# Edits to a minibinder against a Geobacteraceae Sel1 repeat protein

The target is a Sel1 repeat family protein from Geobacteraceae.

Target sequence: MKLRQLLLWVSMVVAVGVGRGYGYDGTDLKEIKKLAEQGNPEAQMKLGVMYSSGVGVPLDKQEGVKWYQKSAQQGYAPGEWNLAFIYIRGEVVPQDFKRAFELLQHAADAGYDSAQYDLGMMYLQGLAVPAPDQEKAEVWFRRAAAQGNREAKKMLRELAANQ

Starting binder sequence: MRRRRRRRRRRRAEFAEAAFEYEFGRLEAARANFDRLVNDHGDVSGISMEVVIEVLLEMRSLLNRTQFYEVVRRRRAR

Computed backbone of the complex, before any changes:
């Protein structure tokens, strides 16, 4: 219920910005599409988000996954991170925690703090690994926290308080 | 032994629930900040698609984690 309300609100915020049409002529969308077609992995990731949300383009979650895949195939960590959640959720493609783990591992090894945090969460919860592993989770949380990741700092405090 | 396993499972569920509540609160704060910015400018006529995309990227990030913790919660119910 809370999550459904947030999803509705996000859609409304975007619709207000796009649906009013003030100052928007589609130039930014055309540039994003052009850069994505030319292989820019950040633009590919952005286009993936737009199709997955129906912002600036008609909603098409399958098209969104295709653009995330192109971005991830280039090793672009935010693209890998977004694709990992597609596999975690399992709504558009079959749920696959192992593929999500591999994507997060690669992005985390590249130093992407959000992926380091979420890889730590997979260890903590025992997803795609033989059993929950708090020690490995904390290693990754500490790496993310060292980069200023607020979620990782909070999780480390929570784990310490529950010892 | 059953109490120790049940306690560990409860702890994992509590961490996931706490993470959900934290991310939900951040999303609500982001909504309030966006509404305030729109009100301060009087309308949305000057909002570029780049700003809309920046907001969307942030909202997607928070949503990804919120949905991840929902997946974890469902596994607890098994």
């Amino acid at each position: 219920m809370k999550l459904r309300q947030l999803l509705l609100w996000v859609s409304m915020v975007v619709a207000v910005g796009v649906g009013r049409g003030y100052g928007y002529d589609g130039t930014d969308l055309k540039e994003i599409k052009k850069l994505a077609e030319q292989g820019n992995p950040e633009a590919q990731m952005k286009l993936g988000v737009m199709y997955s949300s129906g912002v600036g383009v008609p909603l098409d979650k399958q098209e969104g996954v295709k653009w995330y895949q192109k971005s991830a195939q280039q090793g672009y960590a935010p693209g890998e991170w977004n694709l990992a959640f597609i596999y975690i959720r399992g709504e558009v493609v079959p749920q696959d925690f192992k593929r999500a783990f591999e994507l997060l591992q690669h992005a985390a090894d590249a130093g992407y703090d959000s992926a380091q945090y979420d890889l730590g969460m997979m260890y903590l919860q025992g997803l795609a690994v033989p059993a929950p592993d708090q020690e490995k989770a904390e290693v990754w949380f500490r790496r993310a926290a060292a980069q200023g990741n607020r979620e990782a700092k909070k999780m480390l405090r929570e784990l310490a308080a529950n010892q | 032994m059953r109490r120790r396993r049940r306690r560990r499972r409860r702890r994992r569920a509590e961490f996931a629930e706490a993470a959900f509540e934290y991310e939900f609160g951040r999303l609500e704060a982001a909504r309030a900040n966006f509404d305030r910015l729109v009100n301060d400018h009087g309308d949305v006529s000057g909002i570029s698609m780049e700003v809309v995309i920046e907001v969307l990227l942030e909202m997607r990030s928070l949503l990804n984690r919120t949905q991840f913790y929902e997946v974890v919660r469902r596994r607890r119910a098994r």

All structures here are predicted, and every binding outcome is computed from those models rather than measured.

## S45T + I53Y

The binder's loop residue Ser45 rests on target Tyr22, while Ile53, in helix 2, packs against target Ile32, Lys46 and Met50. Changing them to threonine and tyrosine is predicted to be tolerated, with no gain, so the starting design remains the parent. Thr45 finds no steady partner, and Tyr53 exchanges target Lys46 for Leu29. This largely hydrophobic patch seems to have room for a ring.

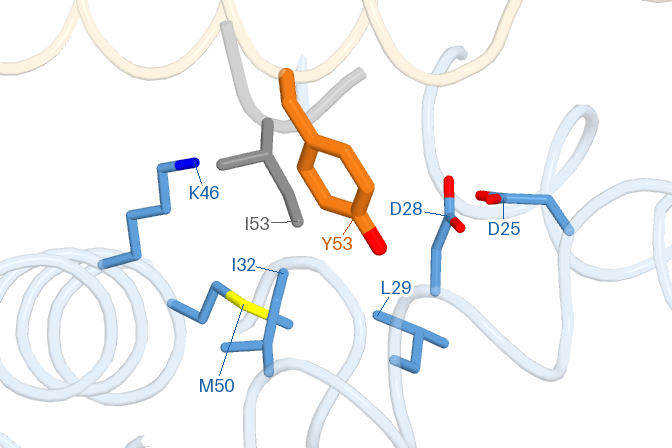
I53Y beside target Leu29, Ile32, Lys46 and Met50, with the old side chain gray, the new one orange and target residues blue. Each close-up shows one of several predicted models, with close polar atoms joined by dashes; only those that persist from model to model count as bonds in the text.

## R65F

Arg65, in binder helix 2, forms salt bridges with target Asp118 and Glu151, hydrogen-bonds to Ser114 and packs on Tyr117. Phenylalanine here is predicted to diminish binding and is not kept. The mutant cannot be placed reliably on the target, but a likely cause is that a neutral ring offers nothing to these acidic partners.

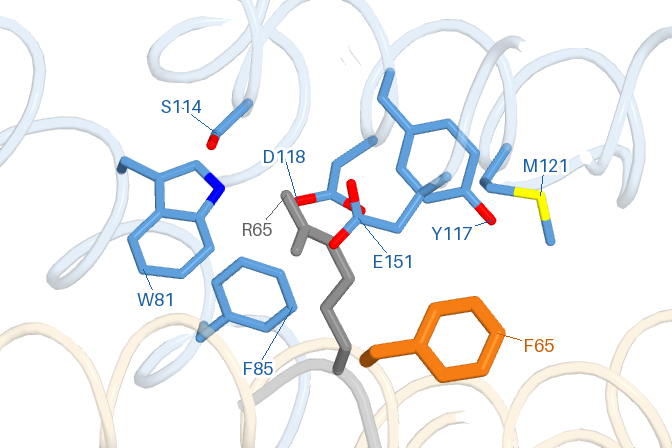
R65F laid onto the parent's pose, near target Ser114, Tyr117, Asp118 and Glu151.

## S45Y + N64L

Binder Ser45, which touches target Tyr22, becomes tyrosine. Leucine replaces Asn64, a helix 2 residue that hydrogen-bonds to target Asn82 and lies against Trp81 and Phe85. The pair is predicted to be damaging and is dropped. The modelled pose is uncertain. Leucine's inability to hydrogen-bond may matter, though either edit could be responsible.

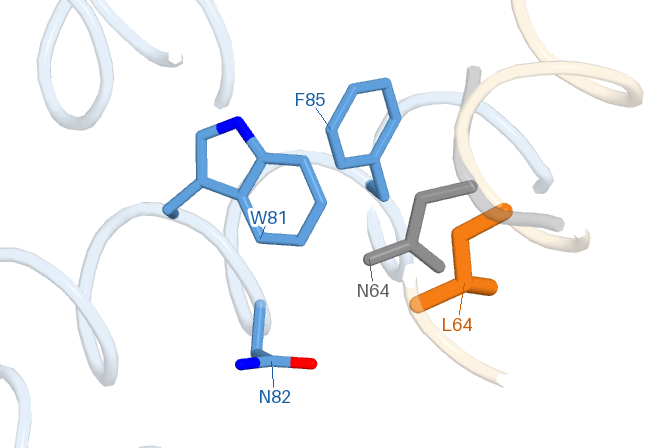
N64L with target Trp81, Asn82 and Phe85.

## A30R + R60L

Ala30, in binder helix 1, has no stable target contact. Arg60, in helix 2, packs on target Val49 and hydrogen-bonds to Ser53, but also sits near the like-charged Arg89. With arginine at 30 and leucine at 60, predicted binding is about the same, and the parent stays. No dependable pose emerges, so this is only weak evidence that Arg60 is dispensable.

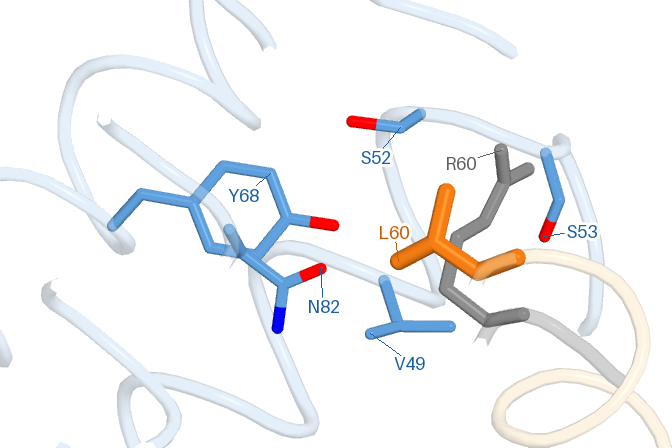
R60L with target Val49, Ser53 and Asn82.

## F24W + R65V

Tryptophan replaces binder Phe24, which packs from helix 1 on target Lys2 and Leu6, and valine replaces Arg65, the partner of target Asp118 and Glu151. This mutant is predicted to diminish binding and is set aside. Its placement is again uncertain. Losing the positive charge would account for both mutants at position 65, although Trp24 may contribute here.

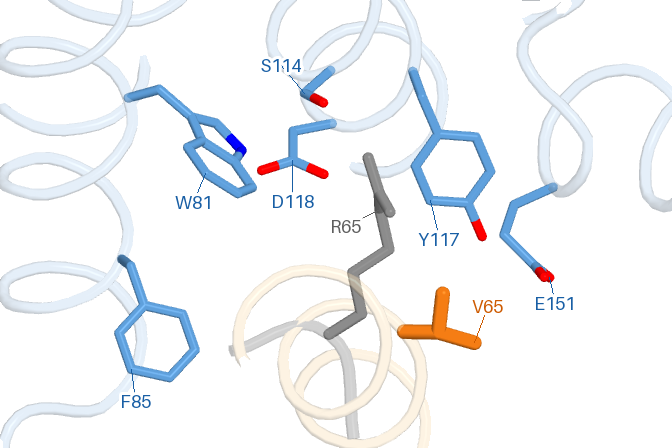
R65V with target Ser114, Tyr117, Asp118 and Glu151.

## M49S + R60N

Met49, in binder helix 2, lies against target Tyr24 and Asp28, and Arg60 touches target Val49 and Ser53 close to Arg89. Serine and asparagine in their places are predicted to boost binding, and the mutant becomes the parent.

Ser49 keeps both neighbors and adds a hydrogen bond to target Asp28. Asn60 stays on target Val49, hydrogen-bonds to Asn82 and removes the like-charge pairing. Charge relief alone may not suffice, since the Leu60 mutant shows no gain. The new hydrogen bonds plausibly help, but the two edits cannot be separated.

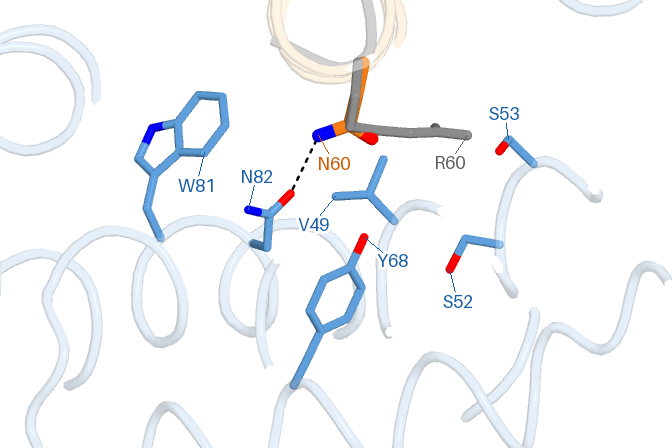
R60N with target Val49, Ser53, Trp81 and Asn82.

## F20Y

Phe20, in binder helix 1, makes no consistent contact with the target. Tyrosine is predicted to leave binding essentially unchanged and is not adopted. It only grazes target Leu3, so the added hydroxyl probably has little to engage.

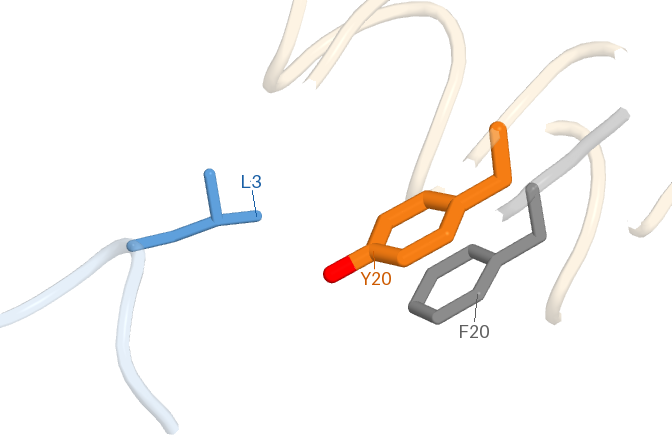
F20Y with target Leu3.

## N39A + R76L

Neither Asn39 in binder helix 1 nor Arg76 near the end of helix 2 holds a steady target contact. Replacing them with alanine and leucine is predicted to be advantageous, and both edits carry forward.

Ala39 stays clear of the target and Leu76 just brushes target Gln125. Elsewhere, binder Leu56 gains target Met50 and binder Phe68 gains Asp118, while other contacts lapse. These shifts do not clearly explain the result. One possibility is a steadier fold, as both new residues favor helices.

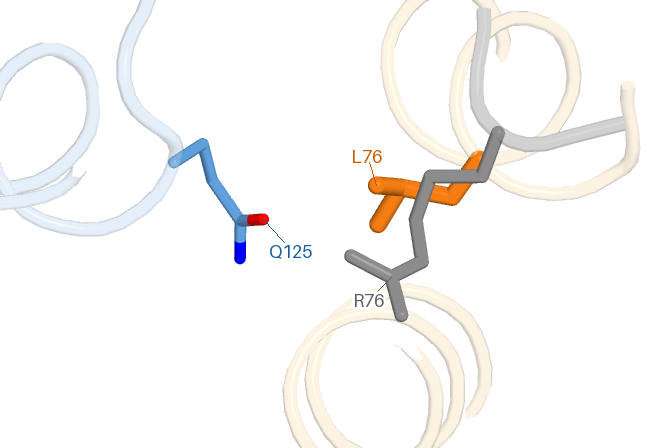
R76L with target Gln125.

## N64D

In the parent, binder Asn64 hydrogen-bonds to target Asn82 and packs on Phe85. Aspartate, almost identical in shape, is predicted to be damaging and is discarded. It packs on target Trp81 and Phe85 but loses the bond to Asn82. Neither aspartate nor the earlier leucine has a side-chain hydrogen-bond donor, which suggests that the neutral amide matters. Placing a charge against aromatic rings may add to the cost.

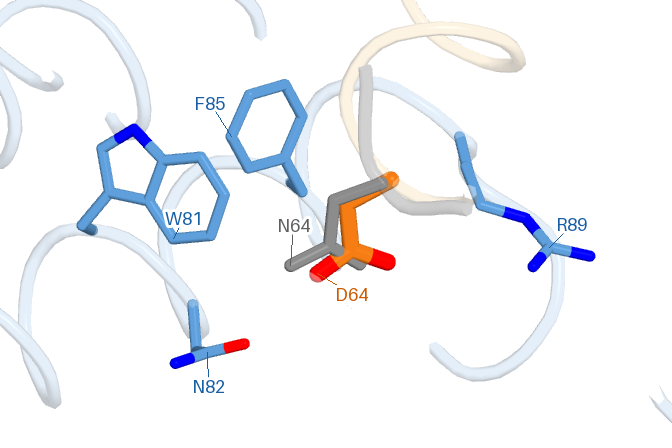
N64D with target Trp81, Asn82, Phe85 and Arg89.

## A18R + V44W

Arginine replaces Ala18, a binder helix 1 residue with no stable contact, and tryptophan replaces Val44, which touches target Tyr22 from the loop. Together they are predicted to boost binding, giving a new parent. Trp44 covers target Gly17 as well as Tyr22, and Arg18 lightly touches target Glu158 and Asn162. A broad ring can lie close over glycine, and arginine complements glutamate, so either edit could help.

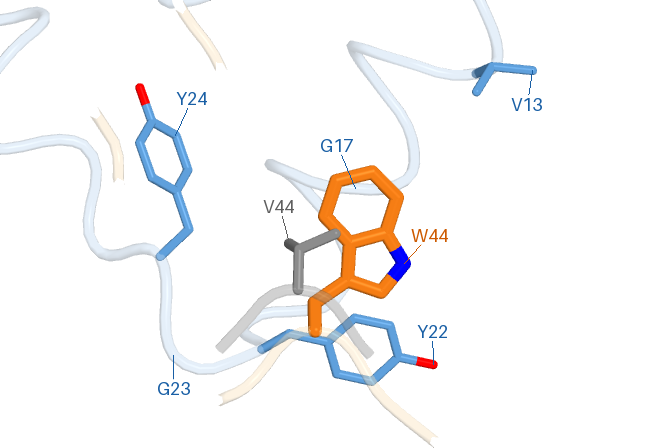
V44W with target Val13, Gly17 and Tyr22.

## L27Q

Leu27, in binder helix 1, packs on target Leu6 and Val10. The prediction for glutamine is diminished binding, so leucine stays. Gln27 holds neither contact, and binder Phe20 and Phe24 lose their packing on target Leu3 and Leu6. A polar amide appears to suit this greasy N-terminal helix poorly, loosening its neighbors too.

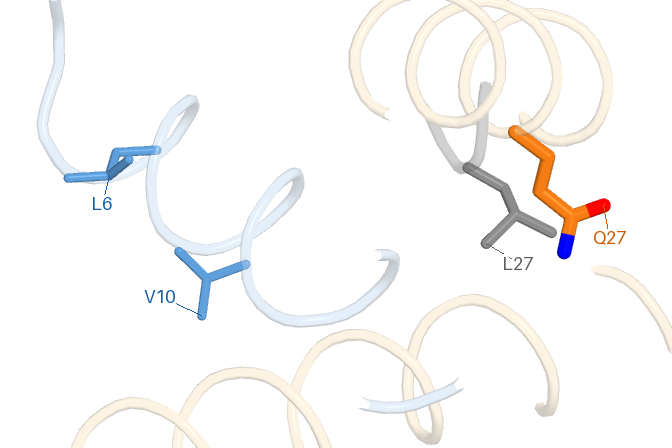
L27Q with target Leu6 and Val10.

## F68I + Y69M

In binder helix 2, Phe68 sits among target Phe85, Ile88, Met121 and Leu127, while Tyr69 hydrogen-bonds to target Tyr117 and packs on Met121. Swapping them for isoleucine and methionine is predicted to be damaging, and the parent is retained.

Ile68 touches target Phe85, Ile88 and Asp118 but no longer reaches Met121 or Leu127. Met69 keeps Met121 but lacks the hydroxyl for Tyr117. Binder Asn64 and Gln67 also lose hydrogen bonds to target Arg89. Poorer filling and lost polar bonds may both count.

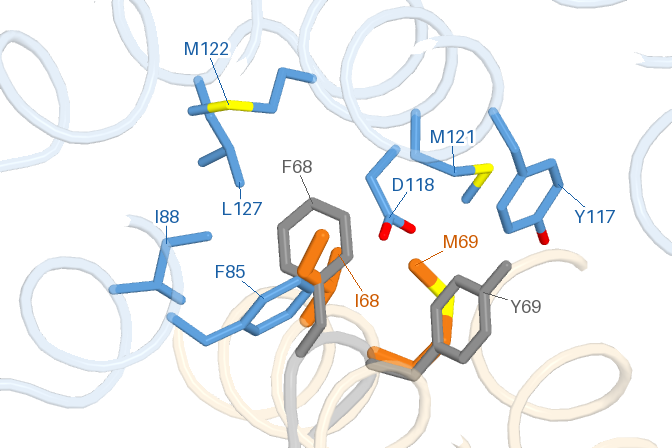
F68I + Y69M with target Phe85, Ile88, Tyr117, Met121 and Leu127.

## F15L

Phe15, in binder helix 1, packs on target Met121, Leu124 and Met155. The smaller leucine is predicted to be advantageous and passes into the parent. Leu15 rests on target Leu159 instead, and binder Trp44 loses target Tyr22. The contacts alone do not explain the gain, though leucine may let the helix settle more comfortably.

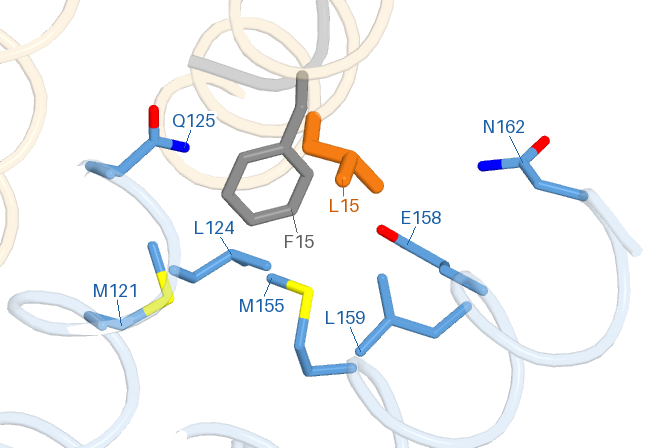
F15L with target Met121, Leu124, Met155 and Leu159.

## R26A + L63F

Arg26, in binder helix 1, forms a salt bridge with target Glu151 near the like-charged Arg150. Leu63, in helix 2, makes only glancing contact with target Val10. Alanine at 26 with phenylalanine at 63 is predicted to diminish binding, and neither is kept.

Ala26 has no steady partner. Phe63 packs on target Arg89, which loses its hydrogen bond to binder Gln67. The missing salt bridge, the disturbance at Arg89 or both could be the cause.

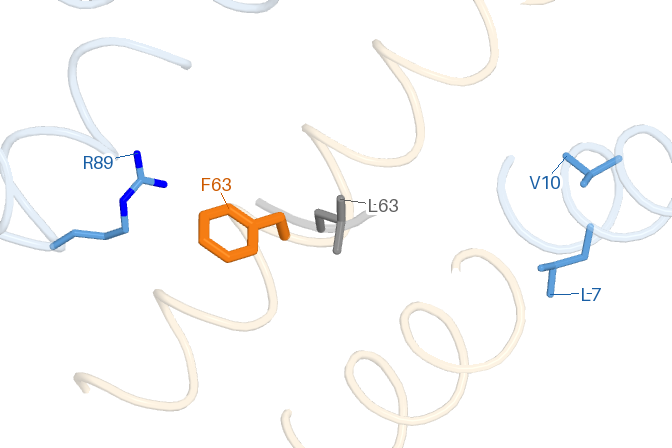
L63F with target Leu7, Val10 and Arg89.

## L57Y + V72H

Two residues of binder helix 2 change: Leu57, which packs on target Met45, Lys46 and Val49, becomes tyrosine, and Val72, which touches target Gln125, becomes histidine. This mutant is predicted to be severely damaging and is dropped.

His72 adds a hydrogen bond to target Gln125, but Tyr57 loses Met45, and nearby binder Ile53 loses target Ile32 and Lys46. The bulky ring may push the helix off this patch, although a cost from histidine cannot be excluded.

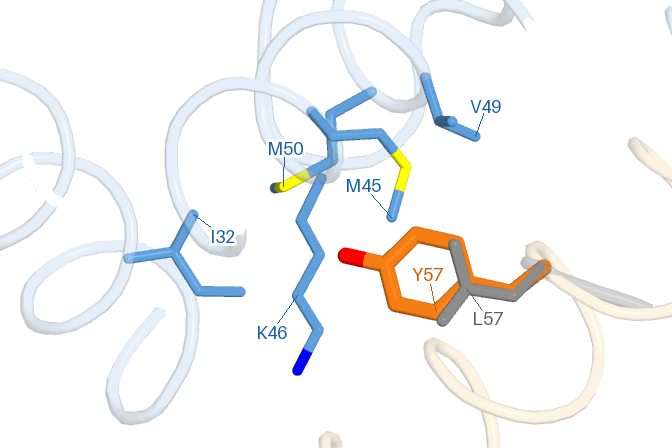
L57Y with target Ile32, Met45, Lys46 and Val49.

## A19L + I53M

Ala19, in binder helix 1, only skims target Met155, while Ile53 packs on target Leu29, Ile32 and Lys46. Leucine at 19 and methionine at 53 are predicted to boost binding, and both are kept.

Leu19 packs on target Met121 and Met155, and binder Leu15 now reaches Met155 too. Met53 lies on target Lys46 and Met50. Leu19 plausibly fills space near the methionines that Phe15 once touched, but its effect is not isolated from that of Met53.

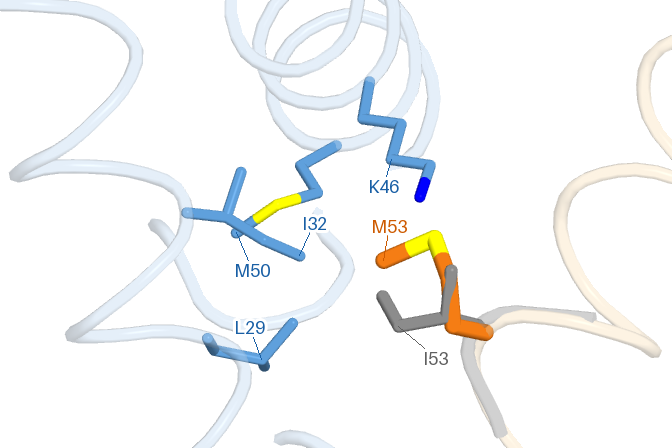
I53M with target Leu29, Ile32, Lys46 and Met50.

## The resulting design

The best design overall carries F15L + A18R + A19L + N39A + V44W + M49S + I53M + R60N + R76L. It is predicted to bind far better than the starting design, and its interface is modelled with confidence.

Final binder sequence: MRRRRRRRRRRRAELAERLFEYEFGRLEAARANFDRLVADHGDWSGISSEVVMEVLLEMNSLLNRTQFYEVVRRRLAR

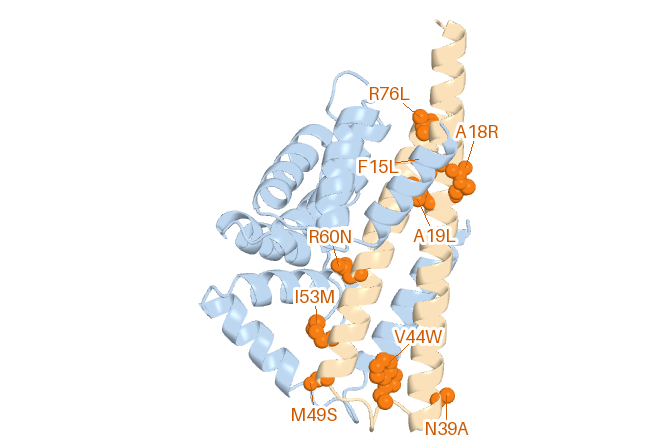
The whole final complex, with the target pale blue, the binder pale orange and side chains that differ from the start as orange spheres.

## What this target wants from a binder

The predictions favor a polar center on binder helix 2, with neutral amides at 60 and 64 facing target Asn82, Asn64 and Gln67 bonding to target Arg89, and Arg65 paired with target Asp118. Binder Arg18 and Arg26 meet target Glu158 and Glu151, and Ser49 bonds to target Asp28.

Around these, the models favor well-fitted hydrophobic side chains: binder Leu27 on target Leu6, leucines at 15 and 19 by target Met155, Trp44 over target Gly17, and Leu57 on target Met45 and Val49. The binder's aromatic pair, Phe68 and Tyr69, covers the patch around target Phe85 and Tyr117. Position 53 appears accommodating, with methionine in the best design.

The clearest things to avoid, each predicted to be damaging on its own, are phenylalanine in place of Arg65, aspartate at 64 and glutamine at 27. On the evidence of paired edits only, the predictions also disfavor large rings at 57 and 63, and removing Arg26 or the aromatics at 68 and 69.